# Side-chain changes in an antibody against RanBP2

The target is the RanBD1 domain of the human E3 SUMO-protein ligase RanBP2.

Target sequence: YFEPVVPLPDLVEVSSGEENEQVVFSHRAKLYRYDKDVGQWKERGIGDIKILQNYDNKQVRIVMRRDQVLKLCANHRITPDMTLQNMKGTERVWLWTACDFADGERKVEHLAVRFKLQDVADSFKKIFDEAKTAQEK

Starting antibody Fv, with its heavy chain (HC) and light chain (LC) each numbered sequentially: VH: QITLKESGPTLVKPTQTLTLTCTVSGFSLTSNDLNWIRQPPGKALEWLGVIHGLGGTFYNAAFMSRLTITKDNSKNQVVLTMNNMDPVDTATYYCARTMIIFIQKTLDYWGQGTLVTVSS VL: DIQMTQSPSSLSASVGDRVTITCKASQDDMGYVAWYQQKPGKAPKLLIYDDSKRFTGVPDRFSGSGYGTDFTFTISSLQPEDIATYFCQQYLNGVITFGQGTKLEIK

The two are predicted to dock like this:
């Protein structure tokens, strides 16, 4: 007689850390990170990029988890000093700099996100900018 | 005016090393990526590898054991070296520039290509 | 690594016909797709990048589209000078991958 050693839906009790947050944006995207050591953009993950607002303190953050494994590839607050920029010749891509905690420690990252649909990219920008304004006092 | 031109031997014997040179004009190798691609007669394009503006290289895994790409920025030259040639390596060899666009590795300008035949 | 499967491998069409070529990626990697034209004895030329954008100087009859794993290249009204082999291309994790090509002939 043996039992499964794989973690079972004790995932029912496993917190994603998002239970106290409202999802104000969620869509499938591809995330890139600029690797300064080699001067190249590198793929960082594919999954749903989310903008979450905390019910208690109203702070807004970006969270993204990779498909299947659900490991974080983005986790940082949206702060008033952040700006989404686009690159010449790319319409469905946004770039920004953030102090990110996805790897379990604080890192300043240069990030880019791509959406396959322009409407979705526009919606991300709109909600990101609204989150910035909501954080100002 | 952007141009790329491949030069080197058109006939190589099996086991020999192929050396091809791509001479470029109209852009700087310090700020542009250059690729080598080959096409066996009547067959699909095969990407071989790239050399980046800062000198880093990345190779197709199927060829990396016998492939080297180097460059001389001041001479506007990129050199492909491929060891241990075999008759199946008979192909037209192209060099091509990566388009300067976010993360897309699209090839906007190509040389006219040079046919390399590998036979006894 | 990603594979790009083109169909059909060859086709014949008449001048003025609408021609459609498809390319299927082996996985949905959110990647960029480009399309190239290669006339007999010539180097490939870039036609479409970023899935649907025409490169400089490319006539309006050429278009591209796609979502997920399915990508389409269309010539809205075939011209005699469009006799060529057409290739799709994607990039993933440092690797450029081409489709096997579609040979287009005029009836």
């Amino acid at each position: 007689y043996f039992e499964p050693v794989v973690p079972l839906p004790d995932l029912v009790e496993v917190s994603s850390g998002e239970e106290n947050e409202q999802v104000v944006f969620s869509h499938r995207a591809k995330l890139y990170r600029y690797d300064k050591d080699v001067g190249q953009w590198k793929e960082r993950g594919i999954g749903d990029i989310k903008i979450l607002q905390n019910y208690d303190n109203k702070q807004v953050r970006i969270v993204m988890r990779r498909d299947q494994v659900l490991k974080l590839c983005a986790n940082h607050r949206i702060t008033p000093d952040m700006t989404l920029q686009n690159m010449k010749g790319t319409e469905r891509v946004w770039l920004w700099t953030a102090c990110d905690f996805a790897d379990g420690e604080r890192k300043v990252e240069h990030l880019a996100v791509r959406f396959k649909l322009q409407d979705v990219a526009d919606s991300f920008k709109k909600i990101f900018d609204e989150a910035k304004t909501a954080q100002e006092k | 005016q952007i141009t790329l031109k491949e030069s080197g031997p058109t006939l190589v014997k099996p086991t020999q090393t192929l050396t091809l040179t791509c001479t470029v004009s109209g852009f700087s190798l310090t700020s542009n990526d250059l690729n080598w691609i080959r096409q066996p007669p009547g067959k699909a394009l095969e990407w071989l590898g790239v050399i980046h503006g800062l000198g880093g290289t990345f190779y197709n895994a199927a060829f990396m054991s016998r492939l080297t790409i180097t460059k001389d920025n001041s001479k506007n030259q990129v050199v492909l070296t491929m060891n241990n040639m075999d008759p199946v390596d008979t192909a037209t060899y192209y060099c091509a520039r990566t388009m300067i666009i976010f993360i897309q590795k699209t090839l906007d300008y190509w040389g006219q290509g040079t046919l390399v035949t590998v036979s006894s | 690594d990603i594979q790009m499967t083109q169909s059909p491998s060859s086709l014949s069409a008449s001048v003025g016909d609408r021609v459609t070529i498809t390319c299927k990626a082996s996985q949905d990697d959110m990647g960029y797709v480009a399309w190239y034209q290669q006339k007999p004895g010539k180097a490939p030329k870039l036609l479409i990048y970023d899935d649907s954008k025409r490169f400089t100087g490319v006539p309006d009859r050429f278009s591209g589209s796609g979502y997920g794993t399915d990508f389409t290249f269309t010539i809205s009204s075939l011209q005699p000078e469009d006799i060529a082999t057409y290739f799709c291309q994607q990039y993933l994790n440092g690797v450029i991958t081409f489709g096997q090509g579609t040979k287009l002939e005029i009836k």

Every structure and every effect on binding here is computed, and none is measured.

## HC CDR3 beside target R114

The first candidate changes Q to E at HC position 104, and we'd expect its binding to be on par with that of the starting design, our baseline. The glutamine has no steady partner, and the glutamate only grazes target Y32 and R114, forming no salt bridge. Elsewhere, HC I101 gains packing against target E91, while LC M30 and G31 lose their backbone hydrogen bonds to target R114. The baseline stays.

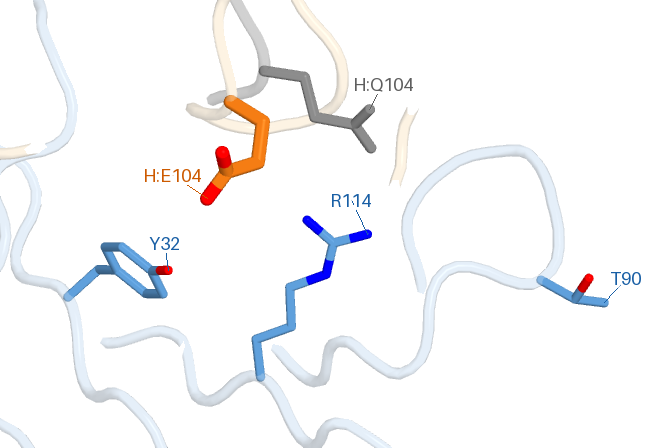
Q to E at HC position 104, with the old side chain in gray, the new one in orange, and target Y32, T90 and R114 in blue. In every panel, a dashed line is a polar contact in that particular model; some don't hold up in repeat predictions, and the text doesn't count them.

## LC CDR1 and CDR3 along the target strands

With D to I at LC position 29, predicted affinity is far lower than the baseline's. The aspartate makes a backbone hydrogen bond to target K30, whereas the isoleucine variant cannot be placed reliably on the target. A backbone contact alone doesn't explain such sensitivity, though a branched, hydrophobic side chain may disturb the loop's shape. The aspartate is kept.

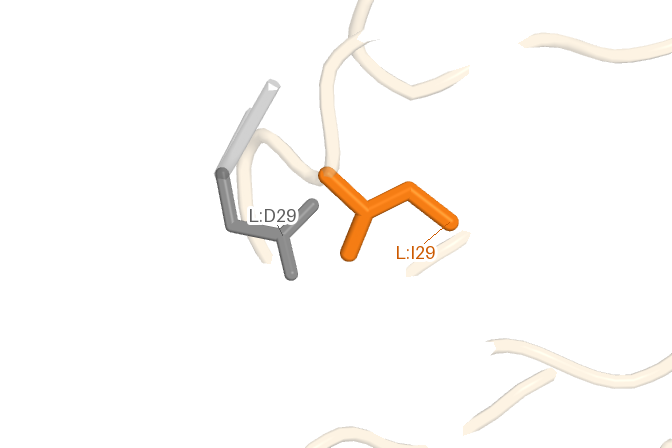
D to I at LC position 29, with the old binder laid onto the new pose.

Carrying M to I at LC position 30, G to Q at LC position 31 and L to Y at LC position 92, the binder is predicted to attach far less firmly. In the baseline, LC M30 lies against target R28, A29, K30, I46 and K116 and makes a backbone hydrogen bond to R114. LC G31 makes backbone hydrogen bonds to target R114 and K116, while LC L92 just brushes target K30 and E43. The variant has no trustworthy pose to compare. I suspect the closely engaged CDR1 positions, but the changes cannot be separated, and none is kept.

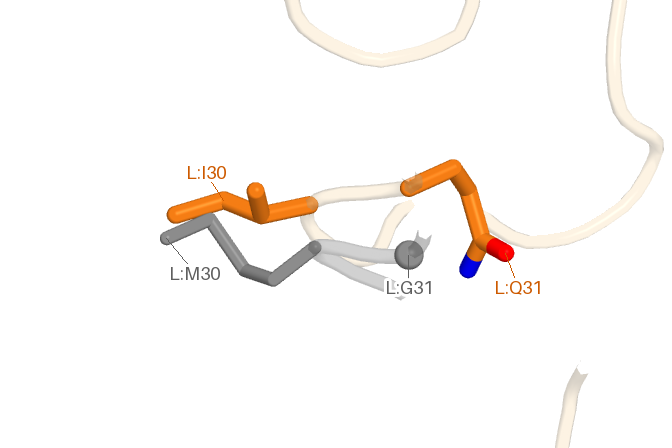
M to I at LC position 30 and G to Q at LC position 31, with the old binder superimposed on the new pose.

For L to W at LC position 92, our model estimates slightly diminished binding. Where the leucine hardly reaches target K30 and E43, the tryptophan donates a hydrogen bond to E43. The HC also gains contacts with target V38 and Q40, but LC M30 stops packing against target K116. Perhaps the large ring shifts the fit of neighbouring CDR1 enough to cancel those gains. Leucine stays.

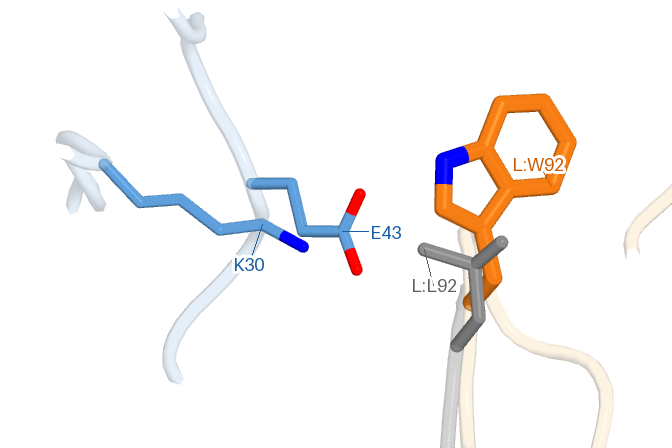
L to W at LC position 92, with target K30 and E43.

With Y changed to W at LC position 32, the binder's predicted hold remains about the same. The tyrosine rests against target R114, and the tryptophan does likewise while also reaching target Y32. HC D33 gains a hydrogen bond to target Q40, and LC D28 loses its salt bridge to target R28. There appears to be room for the larger ring but no net benefit, so the baseline stands.

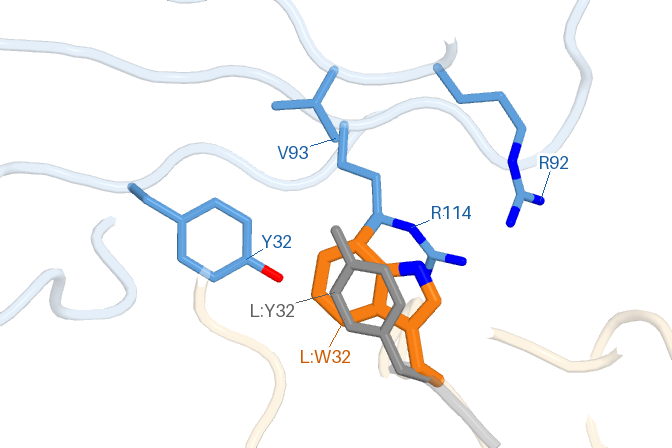
Y to W at LC position 32, with target Y32, R92, V93 and R114.

For the candidate with G to K at LC position 31, we'd expect weaker binding than the baseline's. The lysine keeps glycine's backbone hydrogen bond to target K116 but loses the one to R114. Farther away, HC F102 lifts off target Y32, M87 and V93, although HC I103 picks up M87. Glycine probably lets this loop approach closely, and a long, positive side chain is an awkward neighbour for the target's arginine and lysine. Glycine is retained.

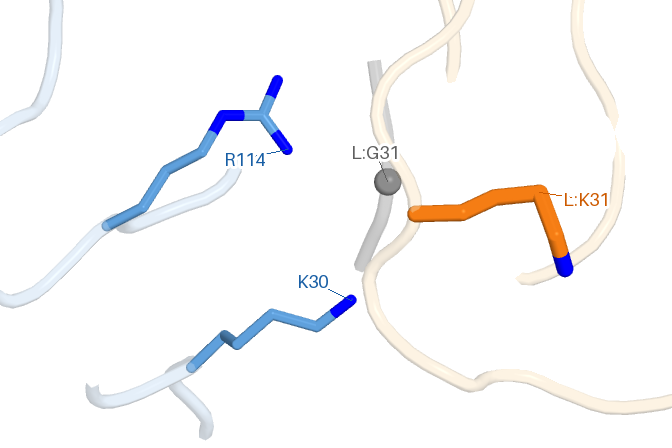
G to K at LC position 31, with target K30 and R114.

## The HC loops and LC CDR2

The next candidate combines F to Q at HC position 102, I to L at HC position 103 and Q to E at HC position 104, and its modelled affinity is higher than the baseline's. Beforehand, HC F102 covers a largely hydrophobic patch of target Y32, W41, M87, T90, V93 and A112, with HC I103 reaching only Y32 and W41. Afterwards, HC Q102 merely skims target T90, and HC L103 takes over target Y32, W41, M87 and V93. HC E104, replacing an unengaged glutamine, forms a salt bridge with target R114, which loses its bridge to LC D51.

My reading is that the loop reseats, with leucine on the patch and glutamate within reach of a positive charge. The glutamate makes no clear difference on its own, so any benefit from it seems to depend on its neighbours, and no single change can take the credit. All three enter the new baseline.

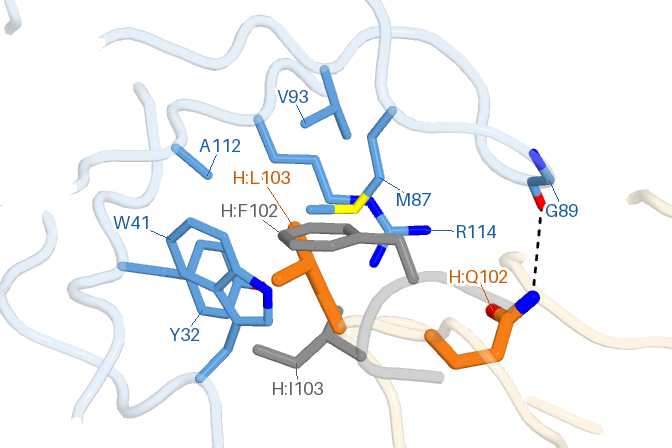
F to Q at HC position 102 and I to L at HC position 103, with target Y32, W41, M87, G89, V93, A112 and R114.

Carrying D to E at LC position 50, the binder is expected to attach less firmly than this new baseline. The aspartate forms salt bridges with target R92 and R114, despite the like charge of target E91 nearby. The glutamate loses those bridges and sits loosely by target G89, T90 and E91, and the bridge from HC E104 to target R114 goes too. Since the charge is unchanged, the extra methylene probably misplaces the carboxylate. Aspartate stays.

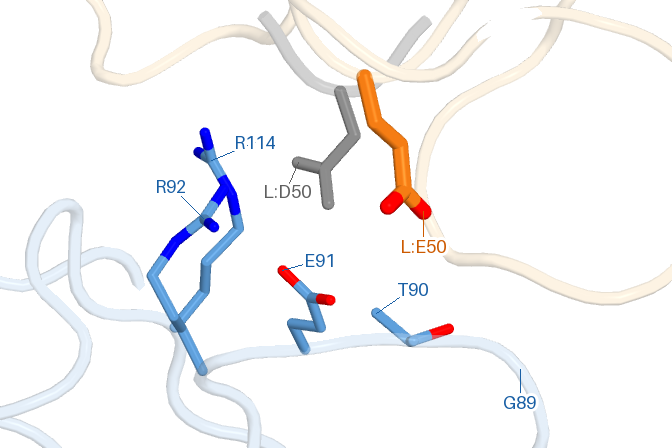
D to E at LC position 50, with target G89, T90, E91, R92 and R114.

Taking D to Q at HC position 33, L to Y at HC position 54 and L to F at HC position 103 together, our model estimates diminished binding. HC position 33 loses its faint contact with target Q40. HC Y54 packs against target V38 and Q40, where leucine only skirts D37 to G39, and HC F103 adds target A112 to the patch that leucine covers.

HC Q102 also gains contacts, but HC K105 loses its hydrogen bond to target Q40, and LC D50 its salt bridge to target R114. The added bulk may cost more in polar pairing than it returns in packing, though no one change can be blamed. The baseline is unchanged.

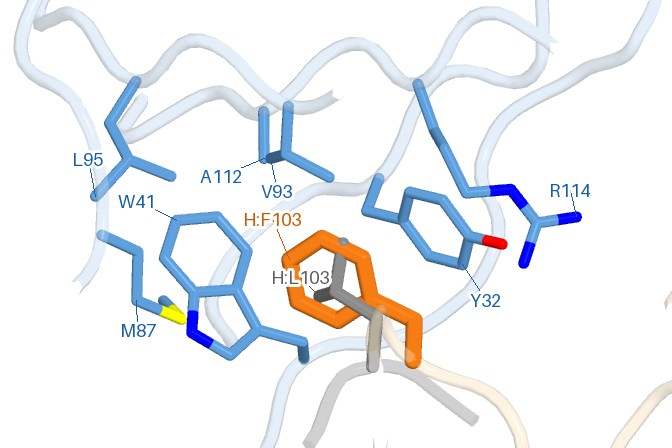
L to F at HC position 103, with target Y32, W41, M87, V93, L95, A112 and R114.

## The LC near target K30 and K116

Provided Y is changed to T at LC position 32, the binder's hold is predicted to tighten. The tyrosine lies against target R114 and K116, while the small threonine only brushes these and R92. LC M30 trades a backbone hydrogen bond to target K30 for one to R114, and the salt bridges from HC E104 to target R114 and from LC D28 to target R28 disappear. These contacts don't readily explain the gain. Tryptophan is about equal to tyrosine in the starting design, so perhaps shedding the ring altogether lets the loops settle. Threonine joins the baseline.

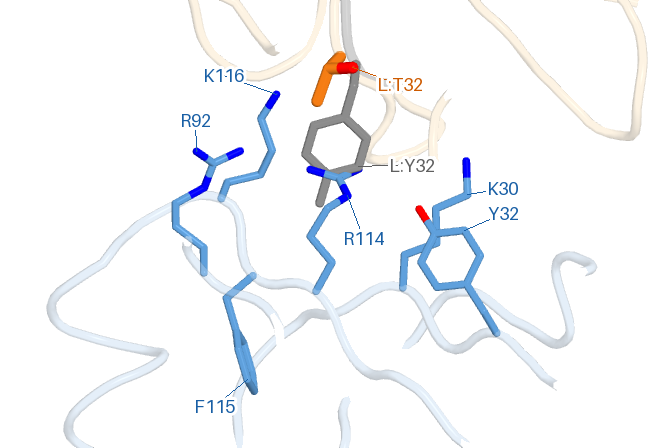
Y to T at LC position 32, with target K30, Y32, R92, R114, F115 and K116.

For the candidate with D to Q at LC position 29, M to S at LC position 30 and Y to K at LC position 91, we'd expect far weaker binding. LC Q29 keeps the backbone hydrogen bond to target K30 and adds packing against I46. LC K91 forms a salt bridge with target E43, which the tyrosine scarcely reaches. LC S30 keeps the backbone hydrogen bond to target R114 but has none of methionine's broad packing, and HC D33 and H52 lose their hydrogen bonds to target Q40. The missing methionine is a likely cause, though it is not tested alone. None of these changes is carried forward.

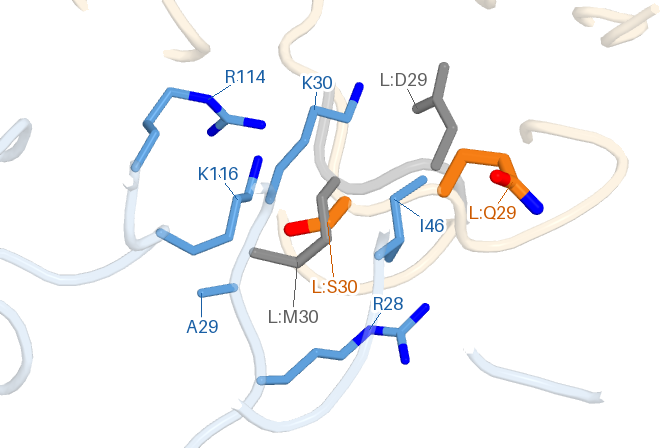
M to S at LC position 30 and D to Q at LC position 29, with target R28, A29, K30, I46, R114 and K116.

## Around target Q40, W41 and M87

With H to W at HC position 52, computed affinity is slightly higher than the baseline's. The histidine packs against target Q40 and hydrogen-bonds to it. The tryptophan gives up that bond but spans both Q40 and V38 of the target, and its broader nonpolar face plausibly repays the loss. LC D50 also no longer sits close to the like charge of target E91. The tryptophan is carried forward.

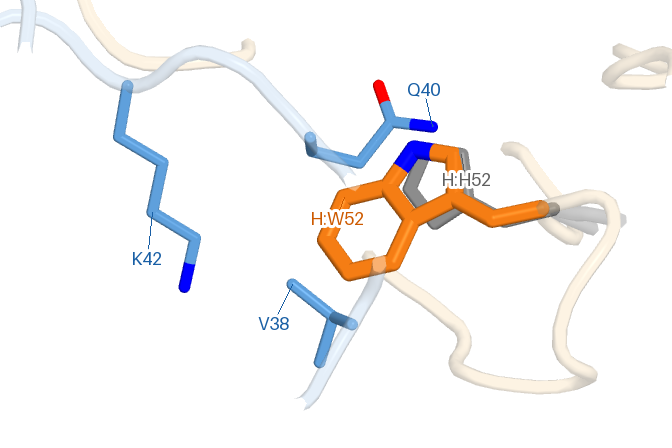
H to W at HC position 52, with target V38, Q40 and K42.

Carrying D to N at HC position 33, L to W at HC position 103 and D to Y at LC position 50, the binder is predicted to attach less firmly. HC N33 preserves the hydrogen bond to target Q40, and HC W103 covers the same target residues as leucine now does: Y32, W41, M87, V93 and A112. LC Y50 exchanges the salt bridge with target R92 for packing against T90, R92 and R114 and a hydrogen bond to the E91 backbone. HC E104 also loses the salt bridge it makes to target K30 in this baseline. Lost charge pairing is a reasonable explanation, but it cannot be assigned to one change. The baseline stays.

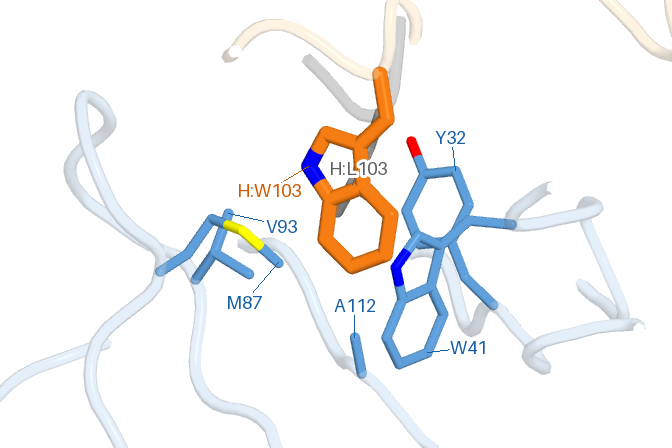
L to W at HC position 103, with target Y32, W41, M87, V93 and A112.

For I to E at HC position 101, our model estimates essentially unchanged binding. The isoleucine leans on target M87, whereas the glutamate lies along target K88 and forms a salt bridge with it. LC D28 regains its bridge to target R28, and HC L103 slips off target A112. This looks like an even trade of hydrophobic contact for charge pairing, and isoleucine remains.

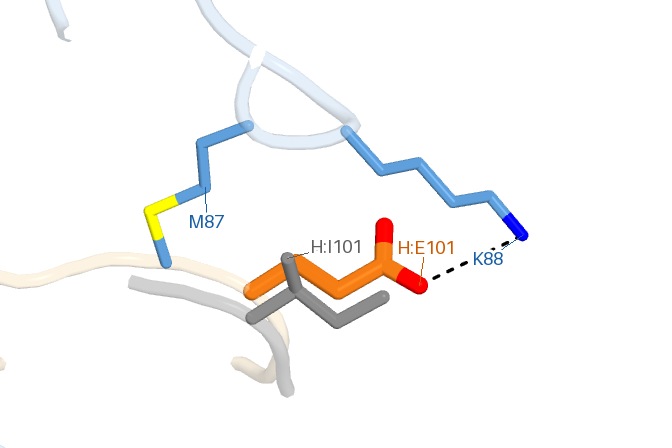
I to E at HC position 101, with target M87 and K88.

## The whole interface

The best design of the series carries H to W at HC position 52, F to Q at HC position 102, I to L at HC position 103, Q to E at HC position 104 and Y to T at LC position 32. It is predicted to bind far better than the start, with a confidently modelled interface.

Final sequence: VH: QITLKESGPTLVKPTQTLTLTCTVSGFSLTSNDLNWIRQPPGKALEWLGVIWGLGGTFYNAAFMSRLTITKDNSKNQVVLTMNNMDPVDTATYYCARTMIIQLEKTLDYWGQGTLVTVSS VL: DIQMTQSPSSLSASVGDRVTITCKASQDDMGTVAWYQQKPGKAPKLLIYDDSKRFTGVPDRFSGSGYGTDFTFTISSLQPEDIATYFCQQYLNGVITFGQGTKLEIK

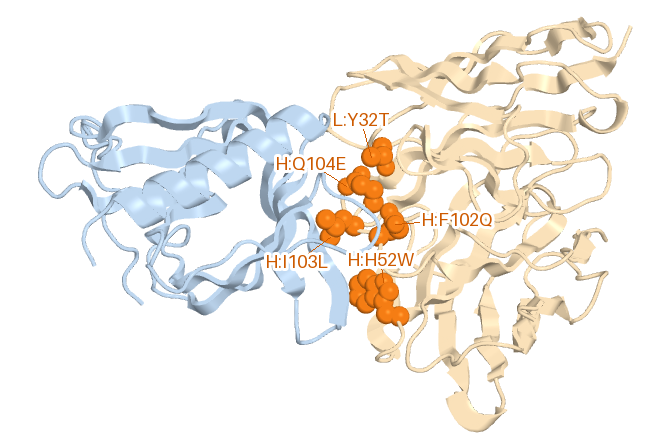
The whole final complex, with the target in pale blue, the binder in pale orange and the side chains that differ from the start as orange spheres.

On the LC, the predictions favor a CDR1 whose positions 28 to 31 make backbone hydrogen bonds to target R28, K30, R114 and K116. That loop does best with aspartate at 29, a long, flexible methionine at 30, glycine at 31 and a small threonine at 32. Next to it, aspartates at LC positions 50 and 51 pair with target R92 and K116.

On the HC, they favor leucine at 103 on the patch of target Y32, W41, M87, V93 and A112, as part of a set with glutamine at 102 and glutamate at 104, the latter lying against target K30 and R114. Tryptophan at HC position 52 adds a little over target V38 and Q40, while HC D33 and K105 hydrogen-bond to Q40. HC position 101 accepts either isoleucine or glutamate.

Above all, the predictions argue against disturbing LC positions 29 to 31, and they also disfavor lengthening the acid at LC position 50. No candidate with an aromatic ring at HC position 103 or LC position 92 improves predicted binding, though most of those carry other changes too. On this target, a new contact is worth judging by what it displaces elsewhere.